Designing a nanobody against phosphoribosyl-ATP pyrophosphatase

A lone tryptophan sits where a short loop runs into a helix in phosphoribosyl-ATP pyrophosphatase, an enzyme of histidine biosynthesis and the target here. The binder is a 120-residue nanobody. All structures and binding changes described come from computer prediction, and none has been measured.

Target sequence: MSVLEELGATISERRNASPDSSWTARLLASGPEKCAEKFGEEAVEAIIEAVKGDKARLTAEAADVLYHLLVMLASRDVTLEAVLAELERRQSQSGISEKASRATEHPDQEN

Starting nanobody: QVQLQESGGGLVQPGGSLRLSCAASGLRSKNYDISWYRQAPGKERELVATTYVDTGVTQYADSVKGRFTISRDNAKNTVSLQMNSLKPEDTAVYYCNLKLFRFGDSPDYWGQGTQVTVSS

Co-folded model of the target and the binder:
């Protein structure tokens, strides 16, 4: 299980934690509008670091972006699994198009 | 490291006003609650006012409601406590507290305090 998948599970677990001690719980209790606002704030900070070219700062801000993205998704009951399935669907569609192109060029040959 | 520095304390007559300030250094994040606490001699430290990062809502101890106002400047990482209509019972050391929210834990940081004395 990837670190990102583990983070998604931790966010789900933290939903019922105390808002006084868990940022995840505080955000989810505040509702999806607040979760979206905080995601937007972190995204802007990452953009600034990307433009500045500070690799260490950009890495840190990107981690904050990924975390807040997952929290925003959780605020509307969207799982990381659903997002990954959508990405996989797009890759499979591209692969299907590639196979069709190969078959058209040489349908009777095995490669 | 995160460090907090309070200022603005002093001696004032009953009915007077003071403005306390808390400056934070070493912060990389805006995701924190900030609060003022006070401790009178021989008493436990008590919460006076707080401002919450997620809502911007402010809360006050009943004993200071209507007289004290907390305000926050995220650009400068400072918070202020405007104290009006001061009473002798407001005499205490006032401490700034910052609870930093991040994934994993939510550590507290404390300033060293500033003395407020309300006396004739």
């Amino acid at each position: 299980m990837s670190v990102l998948e583990e983070l998604g599970a931790t966010i789900s677990e933290r939903r019922n934690a105390s808002p006084d001690s868990s940022w995840t719980a505080r955000l989810l209790a505040s509702g999806p509008e607040k979760c979206a606002e905080k995601f937007g704030e972190e995204a802007v900070e990452a953009i600034i670091e990307a433009v500045k070219g500070d690799k260490a700062r950009l890495t840190a801000e990107a981690a904050d972006v990924l975390y807040h993205l997952l929290v925003m998704l959780a605020s509307r009951d969207v799982t990381l699994e659903a997002v990954l399935a959508e990405l996989e669907r797009r890759q499979s569609q591209s692969g299907i198009s590639e196979k069709a192109s190969r078959a058209t060029e040489h349908p009777d040959q095995e490669n | 490291q995160v460090q907090l520095q309070e200022s603005g304390g002093g001696l004032v007559q009953p009915g007077g006003s003071l403005r306390l300030s808390c400056a934070a250094s070493g912060l990389r994040s805006k995701n924190y609650d900030i609060s003022w606490y006070r401790q009178a001699p021989g008493k436990e430290r008590e919460l006076v006012a707080t401002t919450y990062v997620d809502t911007g809502v402010t809360q006050y101890a009943d004993s200071v409601k209507g007289r004290f106002t907390i305000s926050r400047d995220n650009a400068k990482n400072t918070v202020s406590l405007q104290m009006n209509s001061l009473k002798p019972e407001d005499t205490a050391v006032y401490y700034c507290n910052l609870k930093l929210f991040r994934f994993g834990d939510s550590p507290d940081y404390w300033g060293q305090g500033t003395q407020v004395t309300v006396s004739s």

Residues are numbered sequentially along each chain, without an antibody numbering scheme. Each candidate carries mutations in the nanobody's binding loops, CDR1 to CDR3, and is compared with the template, the best design so far.

What happens with Arg28Thr in CDR1 and Thr58Pro in CDR2? The starting template has no reliable placement on the target, so neither old residue has known contacts.

Result: Predicted affinity is essentially unchanged, and the template stays. Removing a charge and stiffening the backbone leaves the placement just as uncertain.

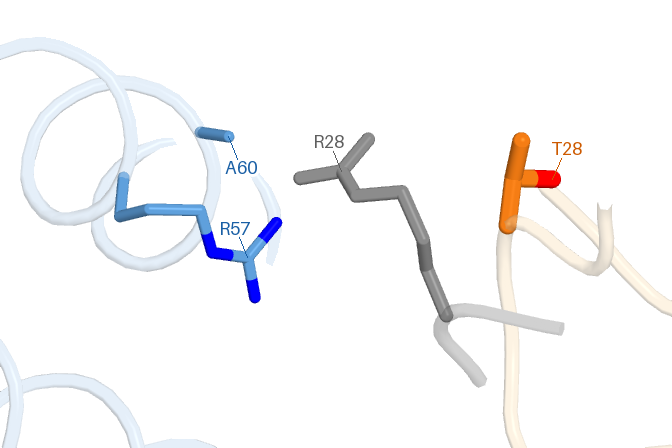
Arg28Thr near target Arg57 and Ala60, with the old side chain gray, the new one orange and target residues blue. Only one of the repeated predictions is pictured each time, with dashes for its possible hydrogen bonds; the text follows the consensus of the predictions, so the two can differ.

How do Lys99Arg, Phe101Tyr and Gly104Arg in CDR3 fare? These positions also have no established partners.

Result: The predicted effect is negative. The loop gains positive charge and a hydroxyl, but no dependable binding mode emerges to explain the decline.

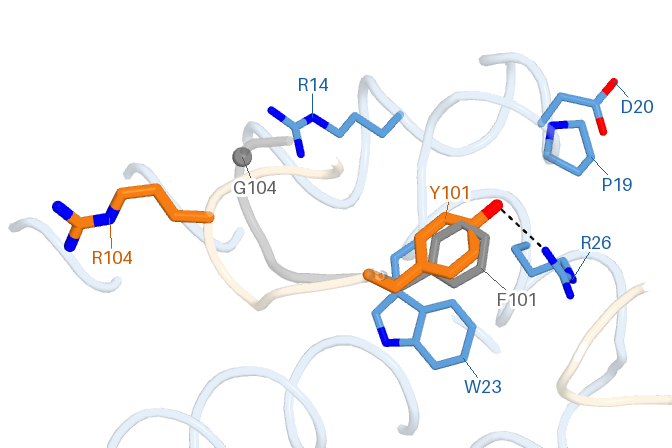
Phe101Tyr and Gly104Arg with target Arg14, Pro19, Asp20, Trp23 and Arg26.

What about Asp33Tyr in CDR1 with Lys99Tyr in CDR3? Two charged residues, with no contacts yet assigned, become aromatic.

Result: The pair is expected to reduce affinity. The complex remains too uncertain to say why.

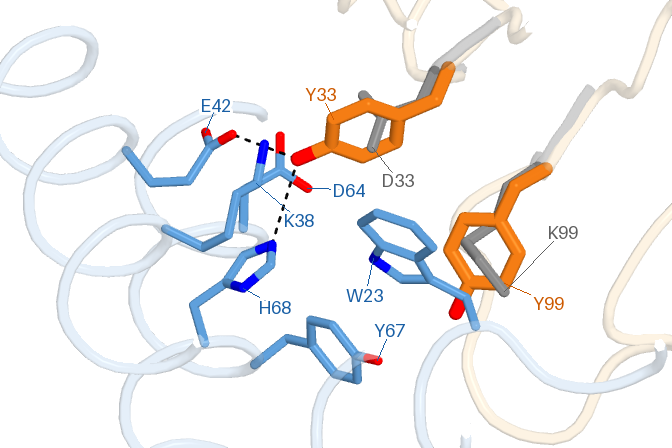
Asp33Tyr and Lys99Tyr, with the old binder overlaid on the new pose, near target Trp23, Lys38, Glu42, Asp64, Tyr67 and His68.

What does Lys99Leu do alone? It swaps the same lysine, still without a known partner, for a branched hydrocarbon.

Result: Predicted affinity decreases, and the starting design remains the template. With no settled placement, there is no structural explanation.

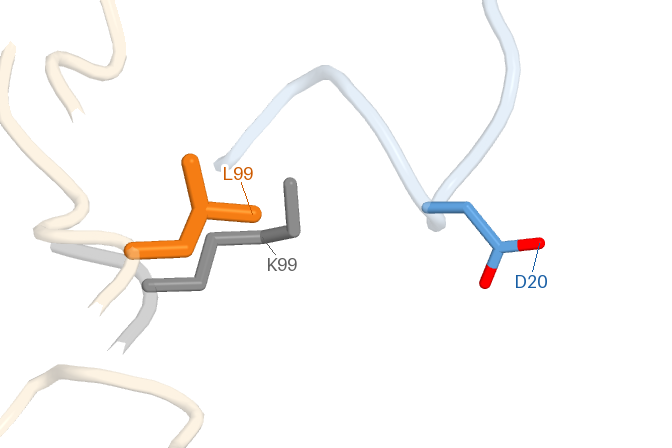
Lys99Leu beside target Asp20.

What comes of Asn31His in CDR1 with Phe103Trp and Gly104Ile in CDR3? All three side chains grow, at positions without defined contacts.

Result: Predicted affinity increases greatly, a well-defined complex appears, and this candidate becomes the template. His31 rests against target Trp23. Trp103 nestles among target Leu7, Ala63, Asp64 and Tyr67, while its backbone hydrogen-bonds to target Thr24. Ile104 lies against target Thr10 and makes a backbone hydrogen bond to target Arg14. The larger CDR3 side chains plausibly anchor the loop between the target's helices, although the three mutations share the credit.

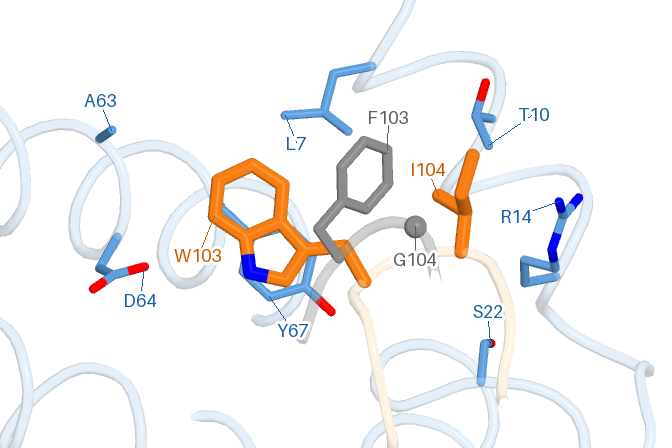
Phe103Trp and Gly104Ile with target Leu7, Thr10, Arg14, Ser22, Ala63, Asp64 and Tyr67.

How does the template respond to Asp33Gly and Lys99Ile? Asp33 forms a salt bridge with target Arg26 but sits near the like-charged target Asp20, which Lys99 leans against.

Result: The change is predicted to be severely damaging, and the placement becomes unreliable. Losing the salt bridge may outweigh any relief from repulsion, though isoleucine, branched close to the backbone, could also fit poorly.

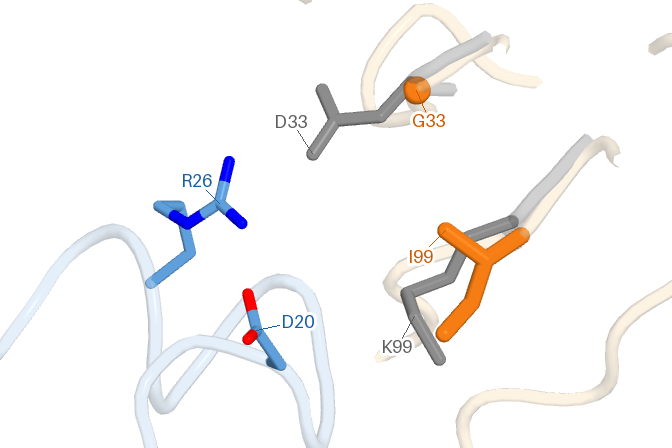
Asp33Gly and Lys99Ile, overlaid on the earlier design's pose, with target Asp20 and Arg26.

What follows from Phe101Val and Asp105Thr in CDR3? Phe101 covers target Asp20, Ser22, Trp23 and Arg26, while Asp105 only grazes target Ser21, Ser22 and Trp23.

Result: These mutations are expected to reduce affinity. Val101 keeps only target Trp23 and Arg26, and Thr105 brushes the two serines. In CDR1, His31 leaves target Trp23, and Lys30 loses salt bridges to target Glu42 and Glu45. Valine may be too short to support the neighboring contacts, but it is not tested alone.

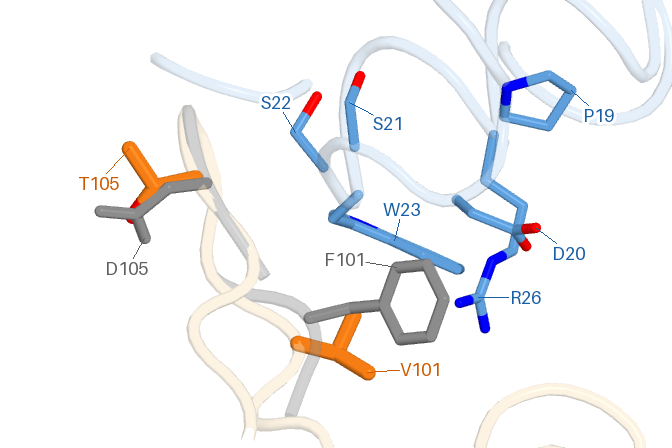
Phe101Val and Asp105Thr with target residues Pro19 through Trp23 and Arg26.

And the conservative pair Ile104Leu and Asp105Glu? Ile104 contacts target Thr10 and, through its backbone, target Arg14; Asp105 lies at the fringe of the interface.

Result: The pair is predicted to be tolerated, without displacing the template. Leu104 reaches target Leu7 as well as Thr10 but loses the Arg14 hydrogen bond. Glu105 stays peripheral, and the binder's Asp54 gains a salt bridge to target Lys38. These gains and losses may cancel.

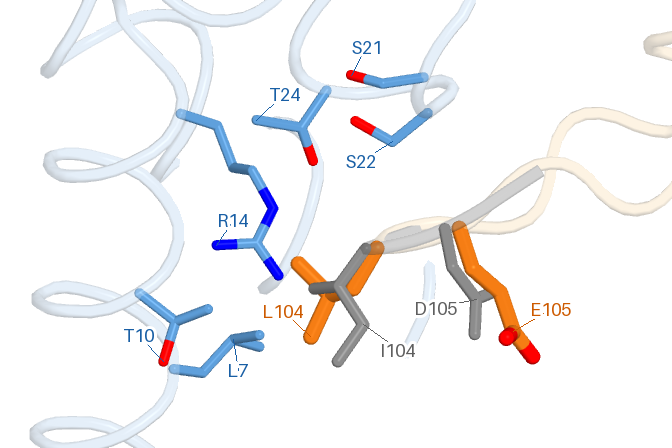
Ile104Leu and Asp105Glu with target Leu7, Thr10, Arg14, Ser21, Ser22 and Thr24.

What happens when Lys99Leu is paired with Ser106Ala in CDR3? Lys99 contacts target Asp20. Ser106 hydrogen-bonds to the backbone of target Asp20 and Ser21, and also rests on Ser21, pairing with it backbone to backbone.

Result: The predicted effect is positive, and both mutations enter the template. Leu99 still meets target Asp20, and Ala106 keeps the packing and backbone bond with target Ser21. The serine's side-chain bonds go, as does the binder's Lys30 bridge to target Glu42, so the contacts do not explain the gain. Lys99Leu was unfavorable in the starting design, suggesting that its effect depends on context or that Ser106Ala compensates.

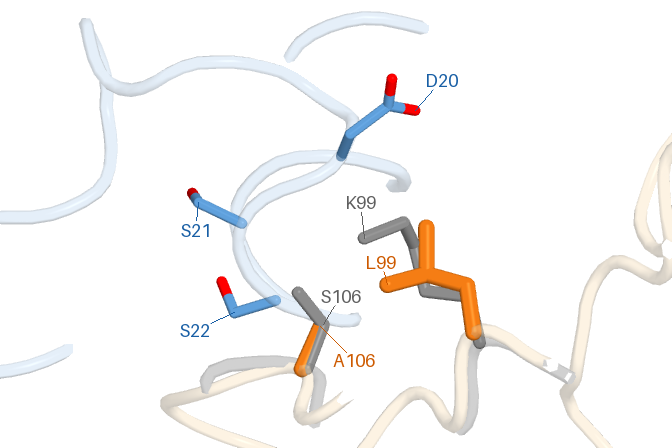
Ser106Ala and Lys99Leu with target Asp20, Ser21 and Ser22.

How do Lys30Asn, Asp105Arg and Ala106Val fare together? Lys30 now only skims target Glu45, Asp105 remains marginal, and Ala106 sits against target Ser21.

Result: Predicted affinity decreases sharply, with no trustworthy complex. Valine may crowd the backbone pairing with target Ser21, but either charge change could also be responsible.

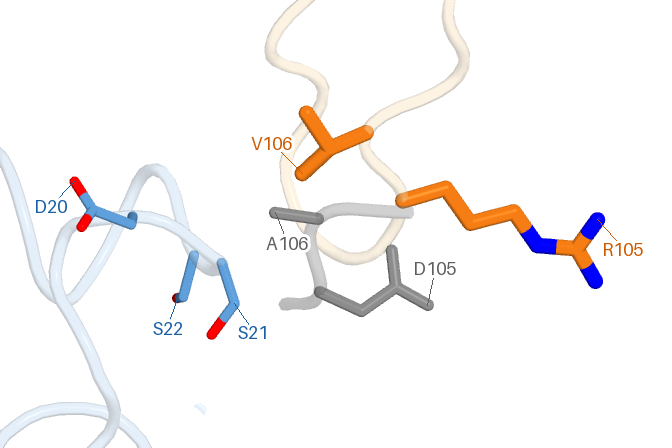
Ala106Val and Asp105Arg with target Asp20, Ser21 and Ser22.

What does Phe101Leu do by itself? The phenylalanine ring spans target Asp20, Ser22, Trp23 and Arg26.

Result: This mutation is expected to enhance affinity and is carried forward. Leu101 touches just target Ser22 and Trp23, while the binder's Lys30 regains its salt bridge with target Glu42. Leucine may fit beside the tryptophan more comfortably than a rigid ring, while offering more reach than valine.

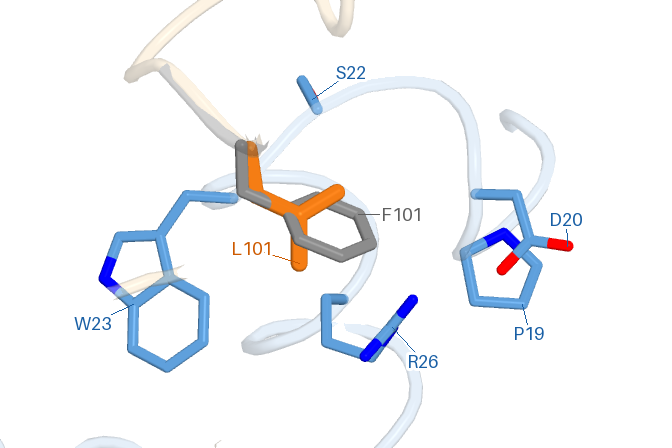
Phe101Leu with target Pro19, Asp20, Ser22, Trp23 and Arg26.

What about Ser29Tyr, Asp54Thr and Pro107Ile, one in each loop? Ser29 and Pro107 have no lasting target contacts. Asp54 lies against target Trp23 and Arg26, forms a salt bridge with that arginine, and makes a backbone hydrogen bond to target Lys34.

Result: The predicted effect is neutral, so the template stands. Tyr29 and Ile107 find no steady partners, and Thr54 keeps everything except the salt bridge. His31 gains a hydrogen bond to target Trp23 and Leu101 reaches target Arg26, perhaps offsetting that loss.

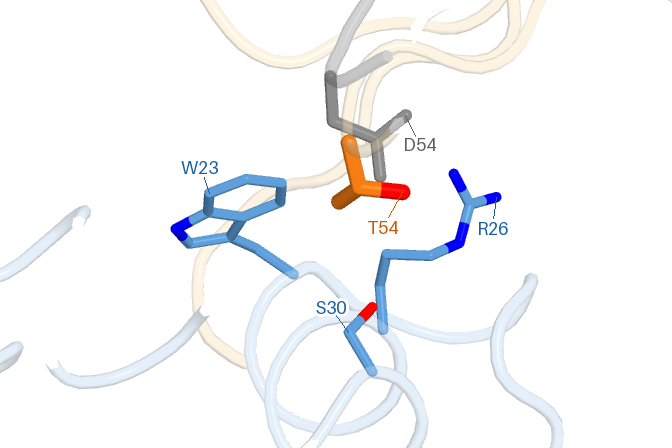
Asp54Thr with target Trp23, Arg26 and Ser30.

What is the effect of Ala106Pro? Alanine nestles against target Ser21, and their backbones share a hydrogen bond.

Result: Proline is predicted to be highly damaging, and the defined placement disappears. It has no amide hydrogen to donate and restricts the chain's shape, either of which could disrupt the pairing. Together with the valine candidate, this suggests a need for a small residue with an ordinary backbone.

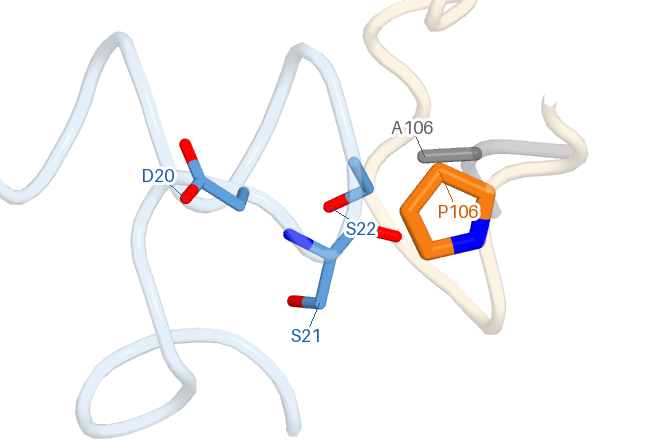
Ala106Pro, overlaid on the earlier design's pose, with target Asp20, Ser21 and Ser22.

How do Tyr52Leu and Asp54Thr in CDR2 compare with the template? Tyr52 makes only glancing contact with target Arg26, the salt-bridge partner of Asp54.

Result: Predicted affinity holds steady, and neither mutation is kept. Leu52 is equally marginal, and Thr54 preserves the packing and backbone bond. Leu101 picks up target Arg26, while the binder's Lys30 loses target Glu42. The ring at position 52 seems to contribute little.

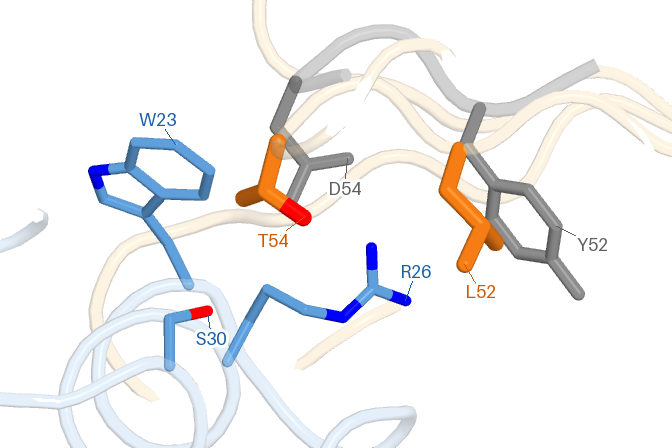
Asp54Thr and Tyr52Leu with target Trp23, Arg26 and Ser30.

And Asp54Thr alone? This isolates the aspartate that contacts target Trp23, Arg26 and Lys34.

Result: It is predicted to be tolerated but brings no advantage. Thr54 again retains all but the salt bridge, with the same shifts at the binder's Leu101 and Lys30. The charge here appears dispensable, perhaps because the binder's Asp33 also pairs with target Arg26.

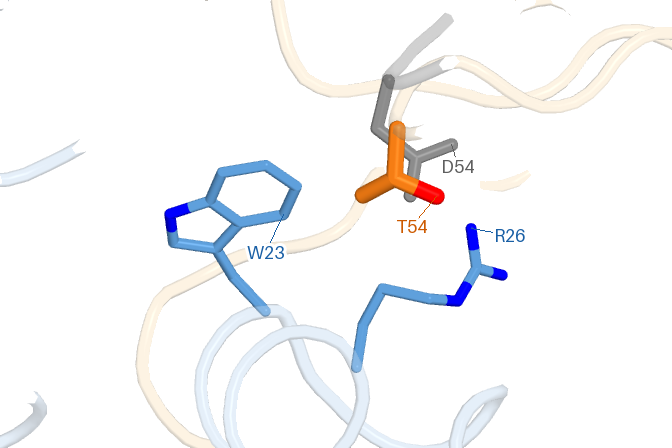
Asp54Thr with target Trp23 and Arg26.

What comes of three aromatic replacements, Asp33Phe, Leu99Tyr and Leu101Tyr? Asp33 pairs with target Arg26, Leu99 meets target Asp20, and Leu101 rests on target Ser22 and Trp23.

Result: The combination is expected to reduce affinity drastically, leaving no credible placement. It removes a salt bridge and may overcrowd the target's loop. Every candidate replacing Asp33 has fared worse, though each also changes position 99.

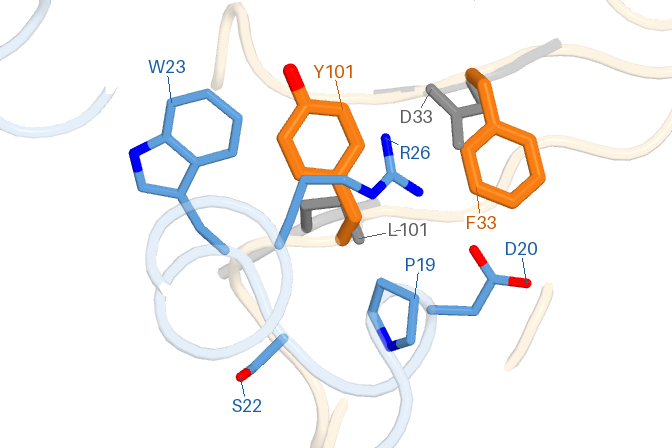
Leu101Tyr and Asp33Phe, overlaid on the earlier design's pose, with target Pro19, Asp20, Ser22, Trp23 and Arg26.

What does Leu99Trp do? The leucine sits against target Asp20.

Result: The predicted effect is negative. Despite its size, Trp99 hardly reaches target Asp20. The broad ring probably cannot settle where leucine does, which is consistent with the poor showing of both candidates carrying tyrosine here.

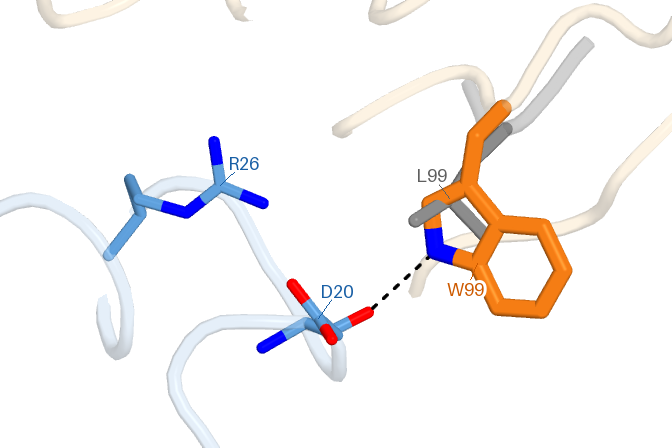
Leu99Trp with target Asp20 and Arg26.

How do Leu101Met, Trp103Leu and Asp105Ala fare? Leu101 contacts target Ser22 and Trp23, and Asp105 skims target Ser21 and Ser22. Trp103 lies among target Leu7, Ala63, Asp64 and Tyr67, its backbone bonded to target Thr24.

Result: Predicted affinity decreases steeply. Met101 adds contacts with target Asp20 and Arg26, and Ala105 stays peripheral. Leu103 keeps the backbone bonds but, of the four packing partners, reaches only target Tyr67. An underfilled pocket is the likeliest cause, although the other mutations may contribute.

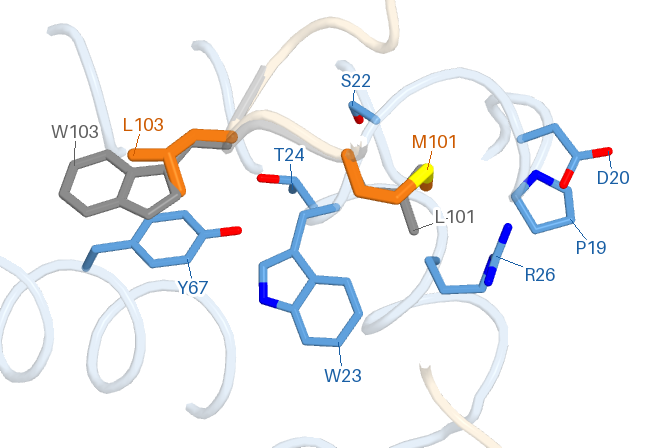
Trp103Leu and Leu101Met with target Pro19, Asp20, Ser22, Trp23, Thr24, Arg26 and Tyr67.

What happens with His31Tyr in CDR1? The histidine ring rests against target Trp23.

Result: Predicted affinity is about the same, and the template is retained. Tyr31 keeps the tryptophan contact and hydrogen-bonds to target Glu42, while the binder's Lys30 loses its bridge to that glutamate. One polar contact seems simply to replace another.

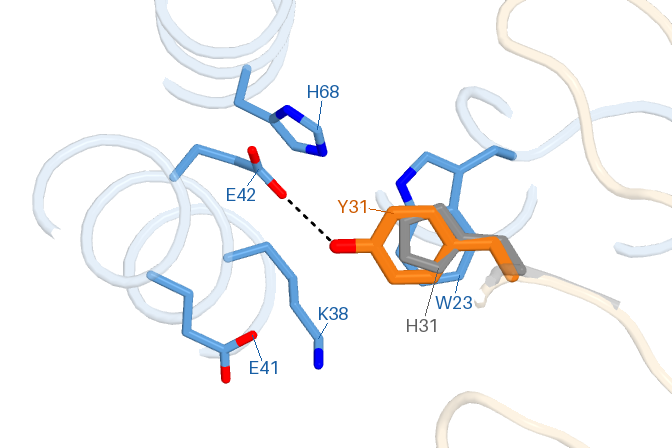
His31Tyr with target Trp23, Lys38, Glu41, Glu42 and His68.

The best design overall carries Asn31His, Lys99Leu, Phe101Leu, Phe103Trp, Gly104Ile and Ser106Ala. It has a confidently modelled interface and far higher predicted affinity than the start.

Final nanobody: QVQLQESGGGLVQPGGSLRLSCAASGLRSKHYDISWYRQAPGKERELVATTYVDTGVTQYADSVKGRFTISRDNAKNTVSLQMNSLKPEDTAVYYCNLLLLRWIDAPDYWGQGTQVTVSS

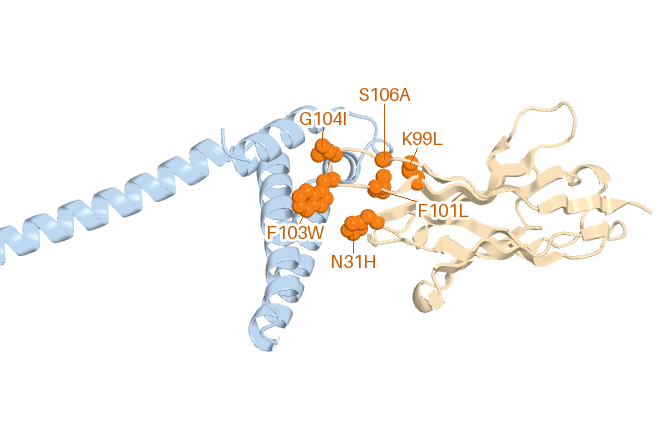
The whole final complex, with the target pale blue, the binder pale orange and side chains that differ from the start as orange spheres.

What does this target want from a binder? The predictions favor a CDR3 that follows the target's backbone, with Ala106 hydrogen-bonded to target Ser21, Arg102 to target Trp23 and Trp103 to target Thr24. They favor tryptophan at binder position 103, filling the space among target Leu7, Ala63, Asp64 and Tyr67, and isoleucine or leucine at 104 against target Thr10. Leucine is preferred at 99 and 101, and a small residue at 106.

Outside CDR3, the predictions favor histidine or tyrosine at binder position 31 against target Trp23, and keeping Asp33 opposite target Arg26. Position 54 accepts aspartate or threonine, and the Lys30 salt bridge appears optional. They argue against proline at 106 and tryptophan at 99 and, less certainly because other mutations came along, against shrinking Trp103, replacing Asp33 or placing valine at 101 or 106.